# Reshaping a nanobody against a CheY-like receiver domain

The starting design is a nanobody that lays its third binding loop, CDR3, across a largely nonpolar patch of its target, a CheY chemotaxis protein or CheY-like receiver domain from Alphaproteobacteria. All structures and binding changes here are computed, not measured.

Target sequence: MTKSALKGRRILVVEDEYMLADELRTQLSDAGAVVLGPVPSVEQAIALIRQLDKIDWAILDINLGGEFAYPVADLLMDRNTPFVFSTGYVDAALPPRFADIPRCEKPINVDAVAQALG

Starting nanobody: QWQLVESGGGLVQAGGSLRLSCTASGFSISNYNMGWYRQTAGNEREWVALIFTSGNTDYADSVKGRFTISRDNAKNTVYLQMNSLKPEDTAVYYCTARRLITRLRLIFYWGQGTPVTVSS

Numbering runs sequentially along each chain, not by an antibody scheme. In CDR3, Leu104 rests against target Val84, Val113 and Ala116, while Arg98 forms a salt bridge with target Asp100. CDR1 and CDR2 meet the target loop spanning Pro96 to Asp100, and framework residues Glu44 and Arg45 pair with target Arg50 and Asp78. Each variant makes its swaps in the parent sequence, the best nanobody so far.

1. What do L100I and L104F do to CDR3? Leu100 leans on target Pro102, and Leu104 occupies the nonpolar patch. Result: computed binding goes down sharply, and the model cannot place the nanobody reliably. The bulky ring or isoleucine's earlier branch may fit poorly, although both side chains remain hydrophobic.

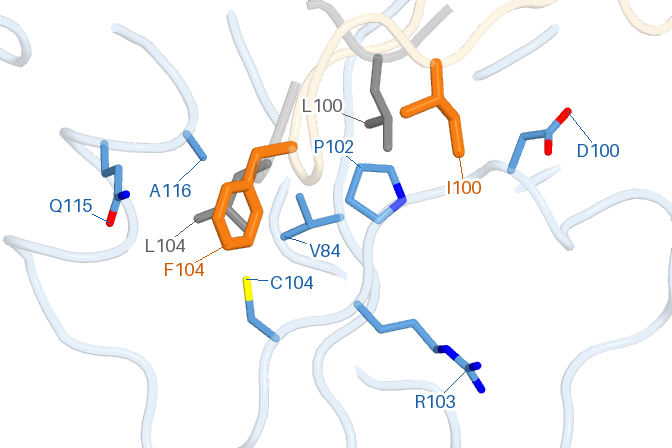
L104F and L100I near target Val84, Pro102 and Ala116, with old side chains gray, new ones orange and target residues blue. Only one of the repeated predictions is pictured each time, with dashes for its possible hydrogen bonds; only those that persist from model to model count as bonds in the text.

2. How do N33F, L50H, F52I and L104G fare across all three loops? Asn33 hydrogen-bonds to target Asp100, Leu50 grazes target Pro96 and Arg97, Phe52 covers target Ala99, and Leu104 sits on the patch. Result: the variant is far less likely to bind, by the model. No dependable pose emerges. Glycine removes a hydrophobic side chain and Phe33 cannot make asparagine's hydrogen bond, either of which could matter.

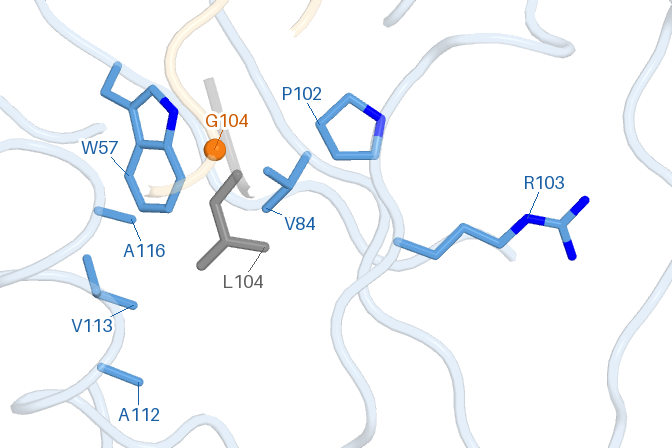
L104G, overlaid on the parent's pose, near target Val84, Val113 and Ala116.

3. What about F52I, R98L, L100V and L104G? The original residues contact target Ala99, Asp100, Pro102 and the nonpolar patch, respectively. Result: the swaps are predicted to destabilize the complex greatly, leaving its arrangement uncertain. Every side chain shrinks and a positive charge disappears, so both packing and charge pairing probably suffer.

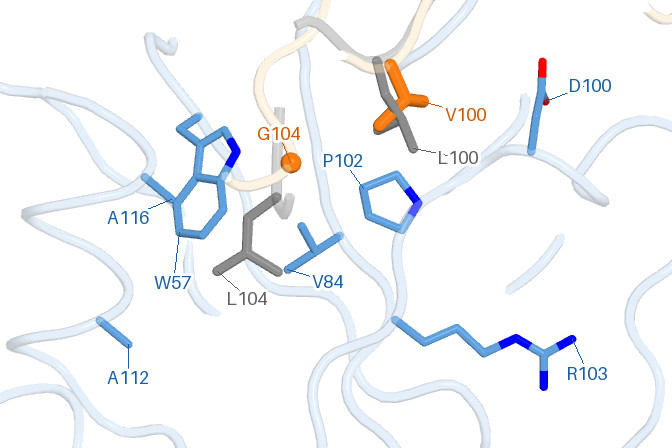
L104G and L100V, overlaid on the parent's pose, near target Val84, Pro102 and Ala116.

4. What happens with L104A and L106G? Leu104 meets the patch, while Leu106 lies against target Asp100 and Ile101. Result: computed binding drops steeply, with no trustworthy pose. Trimming both leucines likely leaves CDR3 too little nonpolar surface to bury.

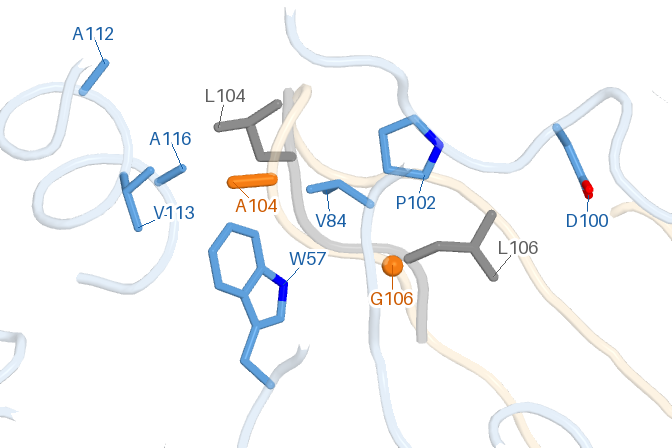
L104A and L106G, overlaid on the parent's pose, near target Val84, Asp100 and Val113.

5. How does CDR3 respond to R98S and R105H? Arg98 pairs with target Asp100 and hydrogen-bonds to the backbone of target Arg97; Arg105 only skims target Pro82, Pro102 and Ala116. Result: by the model, binding becomes much less likely. There is no reliable structure to inspect, but the likelier cause is Ser98, which is short and uncharged.

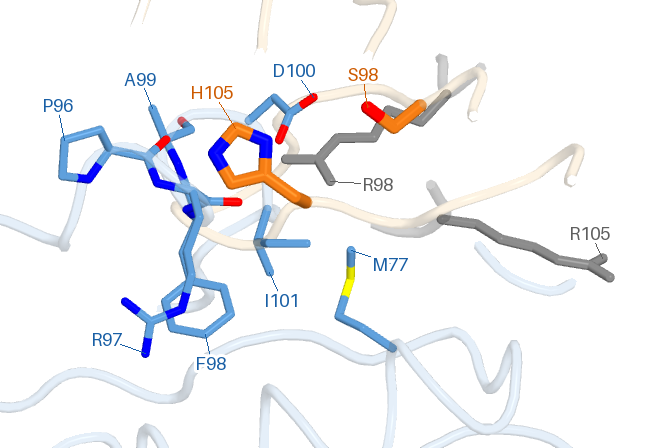
R98S and R105H, overlaid on the parent's pose, with target Met77, Arg97 and Asp100.

6. What comes of N33Y, T102W, L104F and F108L? Asn33 hydrogen-bonds to target Asp100 and Thr102 to the backbone of target Ala116. Leu104 covers the patch, and Phe108 touches target Met77 and Asn80. Result: computed binding falls a long way, and placement is uncertain. Three new aromatic side chains may crowd the interface.

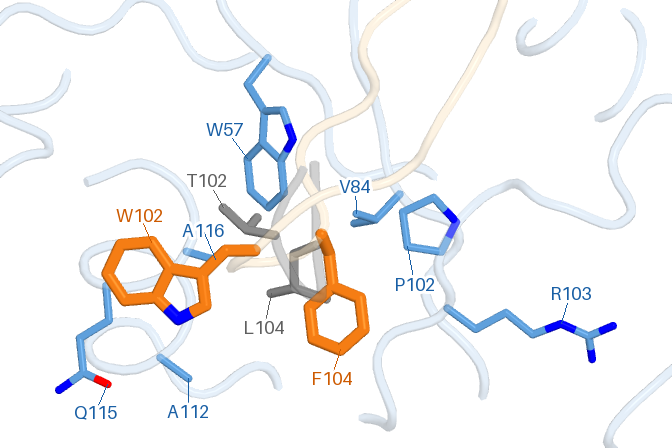
L104F and T102W, overlaid on the parent's pose, near target Trp57, Val84 and Ala116.

7. What do N56E, D58Y, R103E and L106M change? In CDR2, Asn56 has no lasting contact and Asp58 meets target Pro96. In CDR3, Arg103 brushes target Pro102 and Leu106 rests on target Asp100 and Ile101. Result: computed binding goes up, and this becomes the parent sequence. The new residues keep the same partners, so the contacts do not explain the gain. Tyrosine's ring may suit proline better, and flexible methionine may settle more easily.

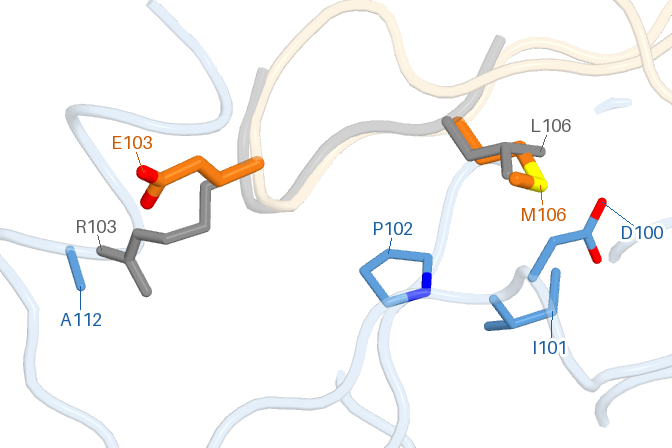
L106M and R103E with target Asp100, Ile101 and Pro102.

8. Where do Y58F, L100R, L104F and M106P lead? Tyr58 touches target Pro96, Leu100 target Pro102, and Met106 target Asp100 and Ile101; Leu104 now meets target Val84, Cys104 and Ala116. Result: they are predicted to destabilize the complex severely. Phe58 keeps its partner and Arg100 adds a hydrogen bond to the backbone of target Asp100. However, Phe104 loses target Val84 and Pro106 shifts to target Pro82 and Pro102, suggesting a poorly seated loop.

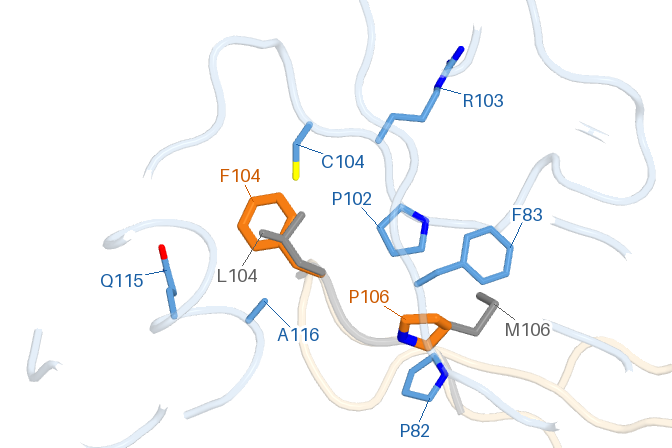
L104F and M106P near target Pro82, Pro102, Cys104 and Ala116.

9. What is the effect of F52K and R105L? Phe52 in CDR2 contacts target Ala99, and Arg105 in CDR3 now rests on target Pro82. Result: the variant is more likely to bind, by the model, and both swaps carry forward. Lys52 keeps its partner, while Leu105 spans target Pro82 and Leu117, plausibly a better match for a nonpolar side chain. Asn33, Tyr58 and Thr102 also gain packing against target Asp100, Ala99 and Ala116, respectively.

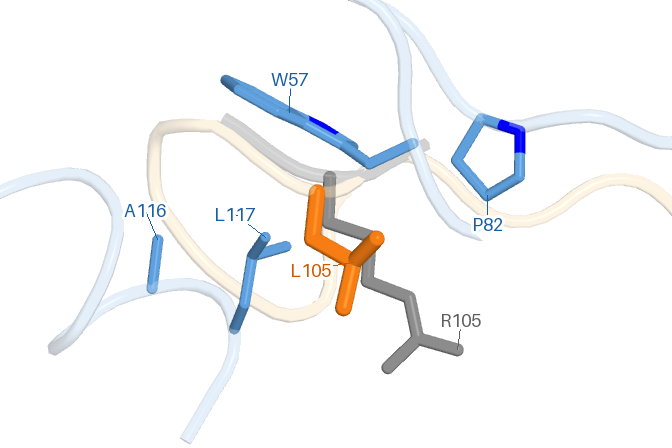
R105L among target Trp57, Pro82, Ala116 and Leu117.

10. How do S54D and M106L compare with this parent sequence? Ser54 in CDR2 makes no consistent contact, and Met106 lies along target Asp100, Ile101 and Pro102. Result: computed binding goes down. Leu106 retains those partners and Leu104 gains target Ala112, but Asn33 loses packing with target Asp100, as do Lys52 and Tyr58 with target Ala99. The cost may come from loosening CDR1 and CDR2.

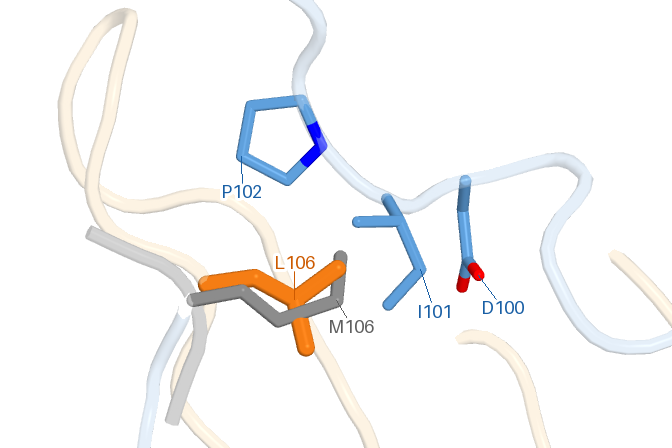
M106L beside target Asp100, Ile101 and Pro102.

11. What if R98S is paired with L105F? Arg98 holds target Asp100 and the backbone of target Arg97, while Leu105 touches target Pro82 and Leu117. Result: the pair is predicted to destabilize the complex strongly, and no clear pose remains. As in variant 5, losing the salt bridge is a plausible cause, though the larger ring could contribute.

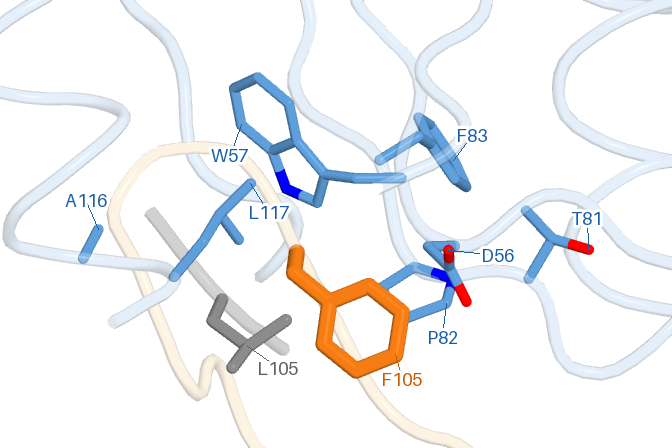
L105F, overlaid on the parent's pose, near target Trp57, Pro82 and Leu117.

12. What follows from T102S and E103K in CDR3? Thr102 packs against target Ala116 and hydrogen-bonds to its backbone; Glu103 just reaches target Pro102. Result: the model makes binding less likely. Ser102 keeps the packing but loses the hydrogen bond, and Lys103 stays peripheral. Threonine's methyl group may help aim its hydroxyl, although the neighboring charge reversal could also matter.

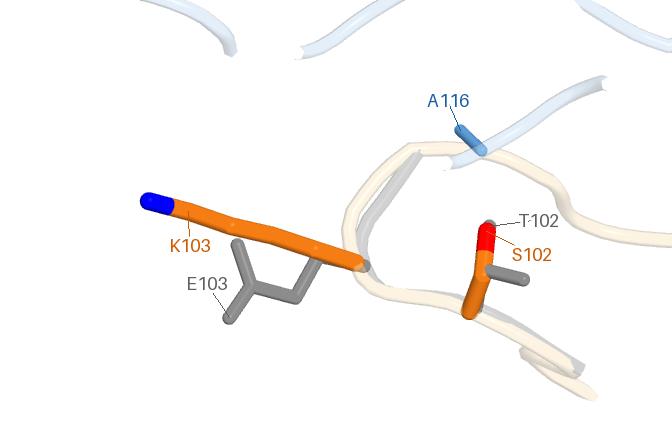
T102S and E103K with target Ala116.

13. How do L50D, R98E, L100V and F108Y play out? Leu50 skirts the target's Asp100 loop, Arg98 pairs with that aspartate, and Leu100 meets target Pro102. Phe108 lies against target Met77, Asn80, Thr81 and Ile101. Result: computed binding goes far down, without a credible pose. Two new acidic groups near target Asp100 probably replace attraction with repulsion.

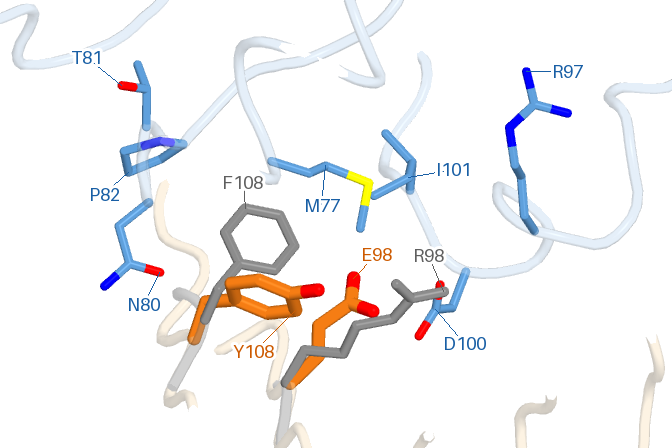
F108Y and R98E, overlaid on the parent's pose, near target Met77, Asn80 and Asp100.

14. What about L50W, R98L, T102V and L105D? Leu50 borders target Asp100, Arg98 pairs with it, Thr102 bonds to target Ala116, and Leu105 contacts target Pro82 and Leu117. Result: this variant is much less likely to bind, by the model, and its position is unresolved. The swaps remove a salt bridge partner and a hydroxyl and put charge beside nonpolar residues, any of which might be costly.

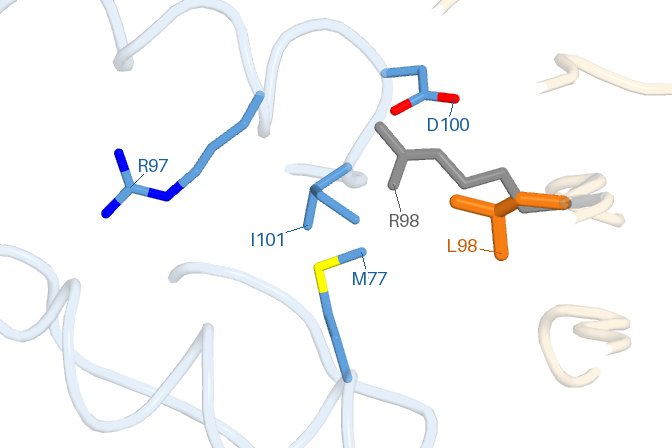
R98L, overlaid on the parent's pose, near target Met77, Arg97 and Asp100.

15. What do S30E, K52W, M106L and F108K do together? Ser30 in CDR1 has no regular partner, Lys52 meets target Ala99, Met106 follows target Asp100 to Pro102, and Phe108 sits by target Met77 and Asn80. Result: computed binding goes down markedly. With no reliable pose, the cause is unclear; bulk at nanobody position 52 and charge at 108 are both candidates.

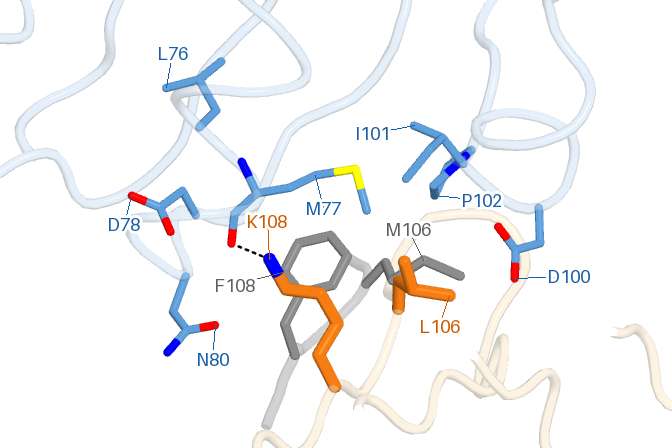
F108K and M106L near target Met77, Asn80 and Ile101.

16. What happens when Y58D, L105R and M106L restore starting residues alongside L104F? Tyr58 covers target Pro96 and Ala99, Leu105 target Pro82 and Leu117, and Met106 target Asp100 to Pro102. Leu104 fills the patch and makes a backbone hydrogen bond to target Trp57. Result: a large destabilization is predicted, with no settled pose. Undoing earlier swaps may hurt, and every variant containing Phe104 has fared badly, suggesting the ring fits poorly.

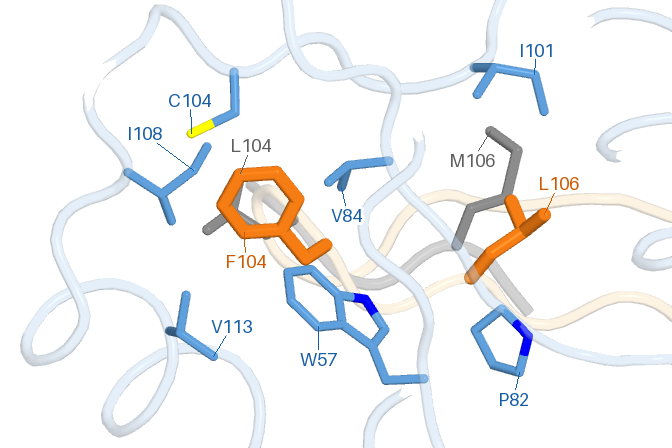
L104F and M106L, overlaid on the parent's pose, near target Trp57, Val84 and Ile101.

17. How do N31D, S54D, F108Q and Y109T fare? Asn31 and Ser54 lack steady partners, Phe108 contacts target Met77, Asn80, Thr81 and Ile101, and Tyr109 grazes target Asn80. Result: the swaps are predicted to stabilize the complex, and all are kept. Gln108 hydrogen-bonds to target Asn80 and the backbone of target Met77, so an amide may suit this polar edge. The other new residues make little or no contact. Leu50 gains packing with target Asp100 and Arg98 with target Met77, while Lys52 loses target Ala99.

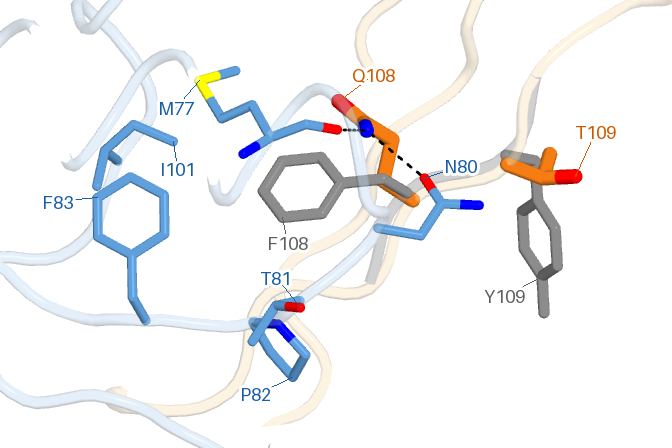
F108Q and Y109T near target Met77, Asn80 and Thr81.

Variant 17 is the best overall, with a confidently predicted interface and computed binding far above the start. It carries N31D, F52K, S54D, N56E, D58Y, R103E, R105L, L106M, F108Q and Y109T.

Final nanobody: QWQLVESGGGLVQAGGSLRLSCTASGFSISDYNMGWYRQTAGNEREWVALIKTDGETYYADSVKGRFTISRDNAKNTVYLQMNSLKPEDTAVYYCTARRLITELLMIQTWGQGTPVTVSS

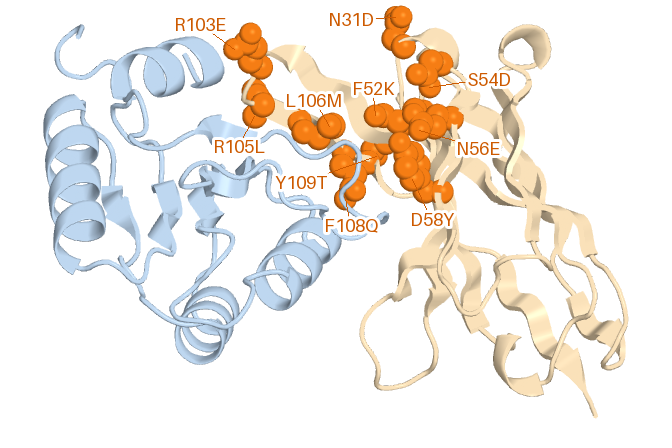
The final complex, with the target pale blue, the nanobody pale orange and side chains that differ from the start as orange spheres.

Against this target, the predictions favor an aliphatic stretch in CDR3: Leu104 on the patch around target Val84, Val113 and Ala116, Leu105 against target Pro82 and Leu117, and Leu100 and Met106 by target Pro102. Around it, they favor a positive Arg98 and a polar Asn33 facing target Asp100, threonine at 102, an aromatic Tyr58 over target Pro96, and a neutral amide at 108 for target Met77 and Asn80. The framework salt bridges from Glu44 and Arg45 remain in the final model.

The predictions disfavor shrinking Leu104 or making it aromatic, removing or reversing the charge of Arg98, and putting glycine or proline at nanobody position 106. Because every variant combines swaps, these preferences are inferred, with the strongest support for keeping Leu104 and Arg98.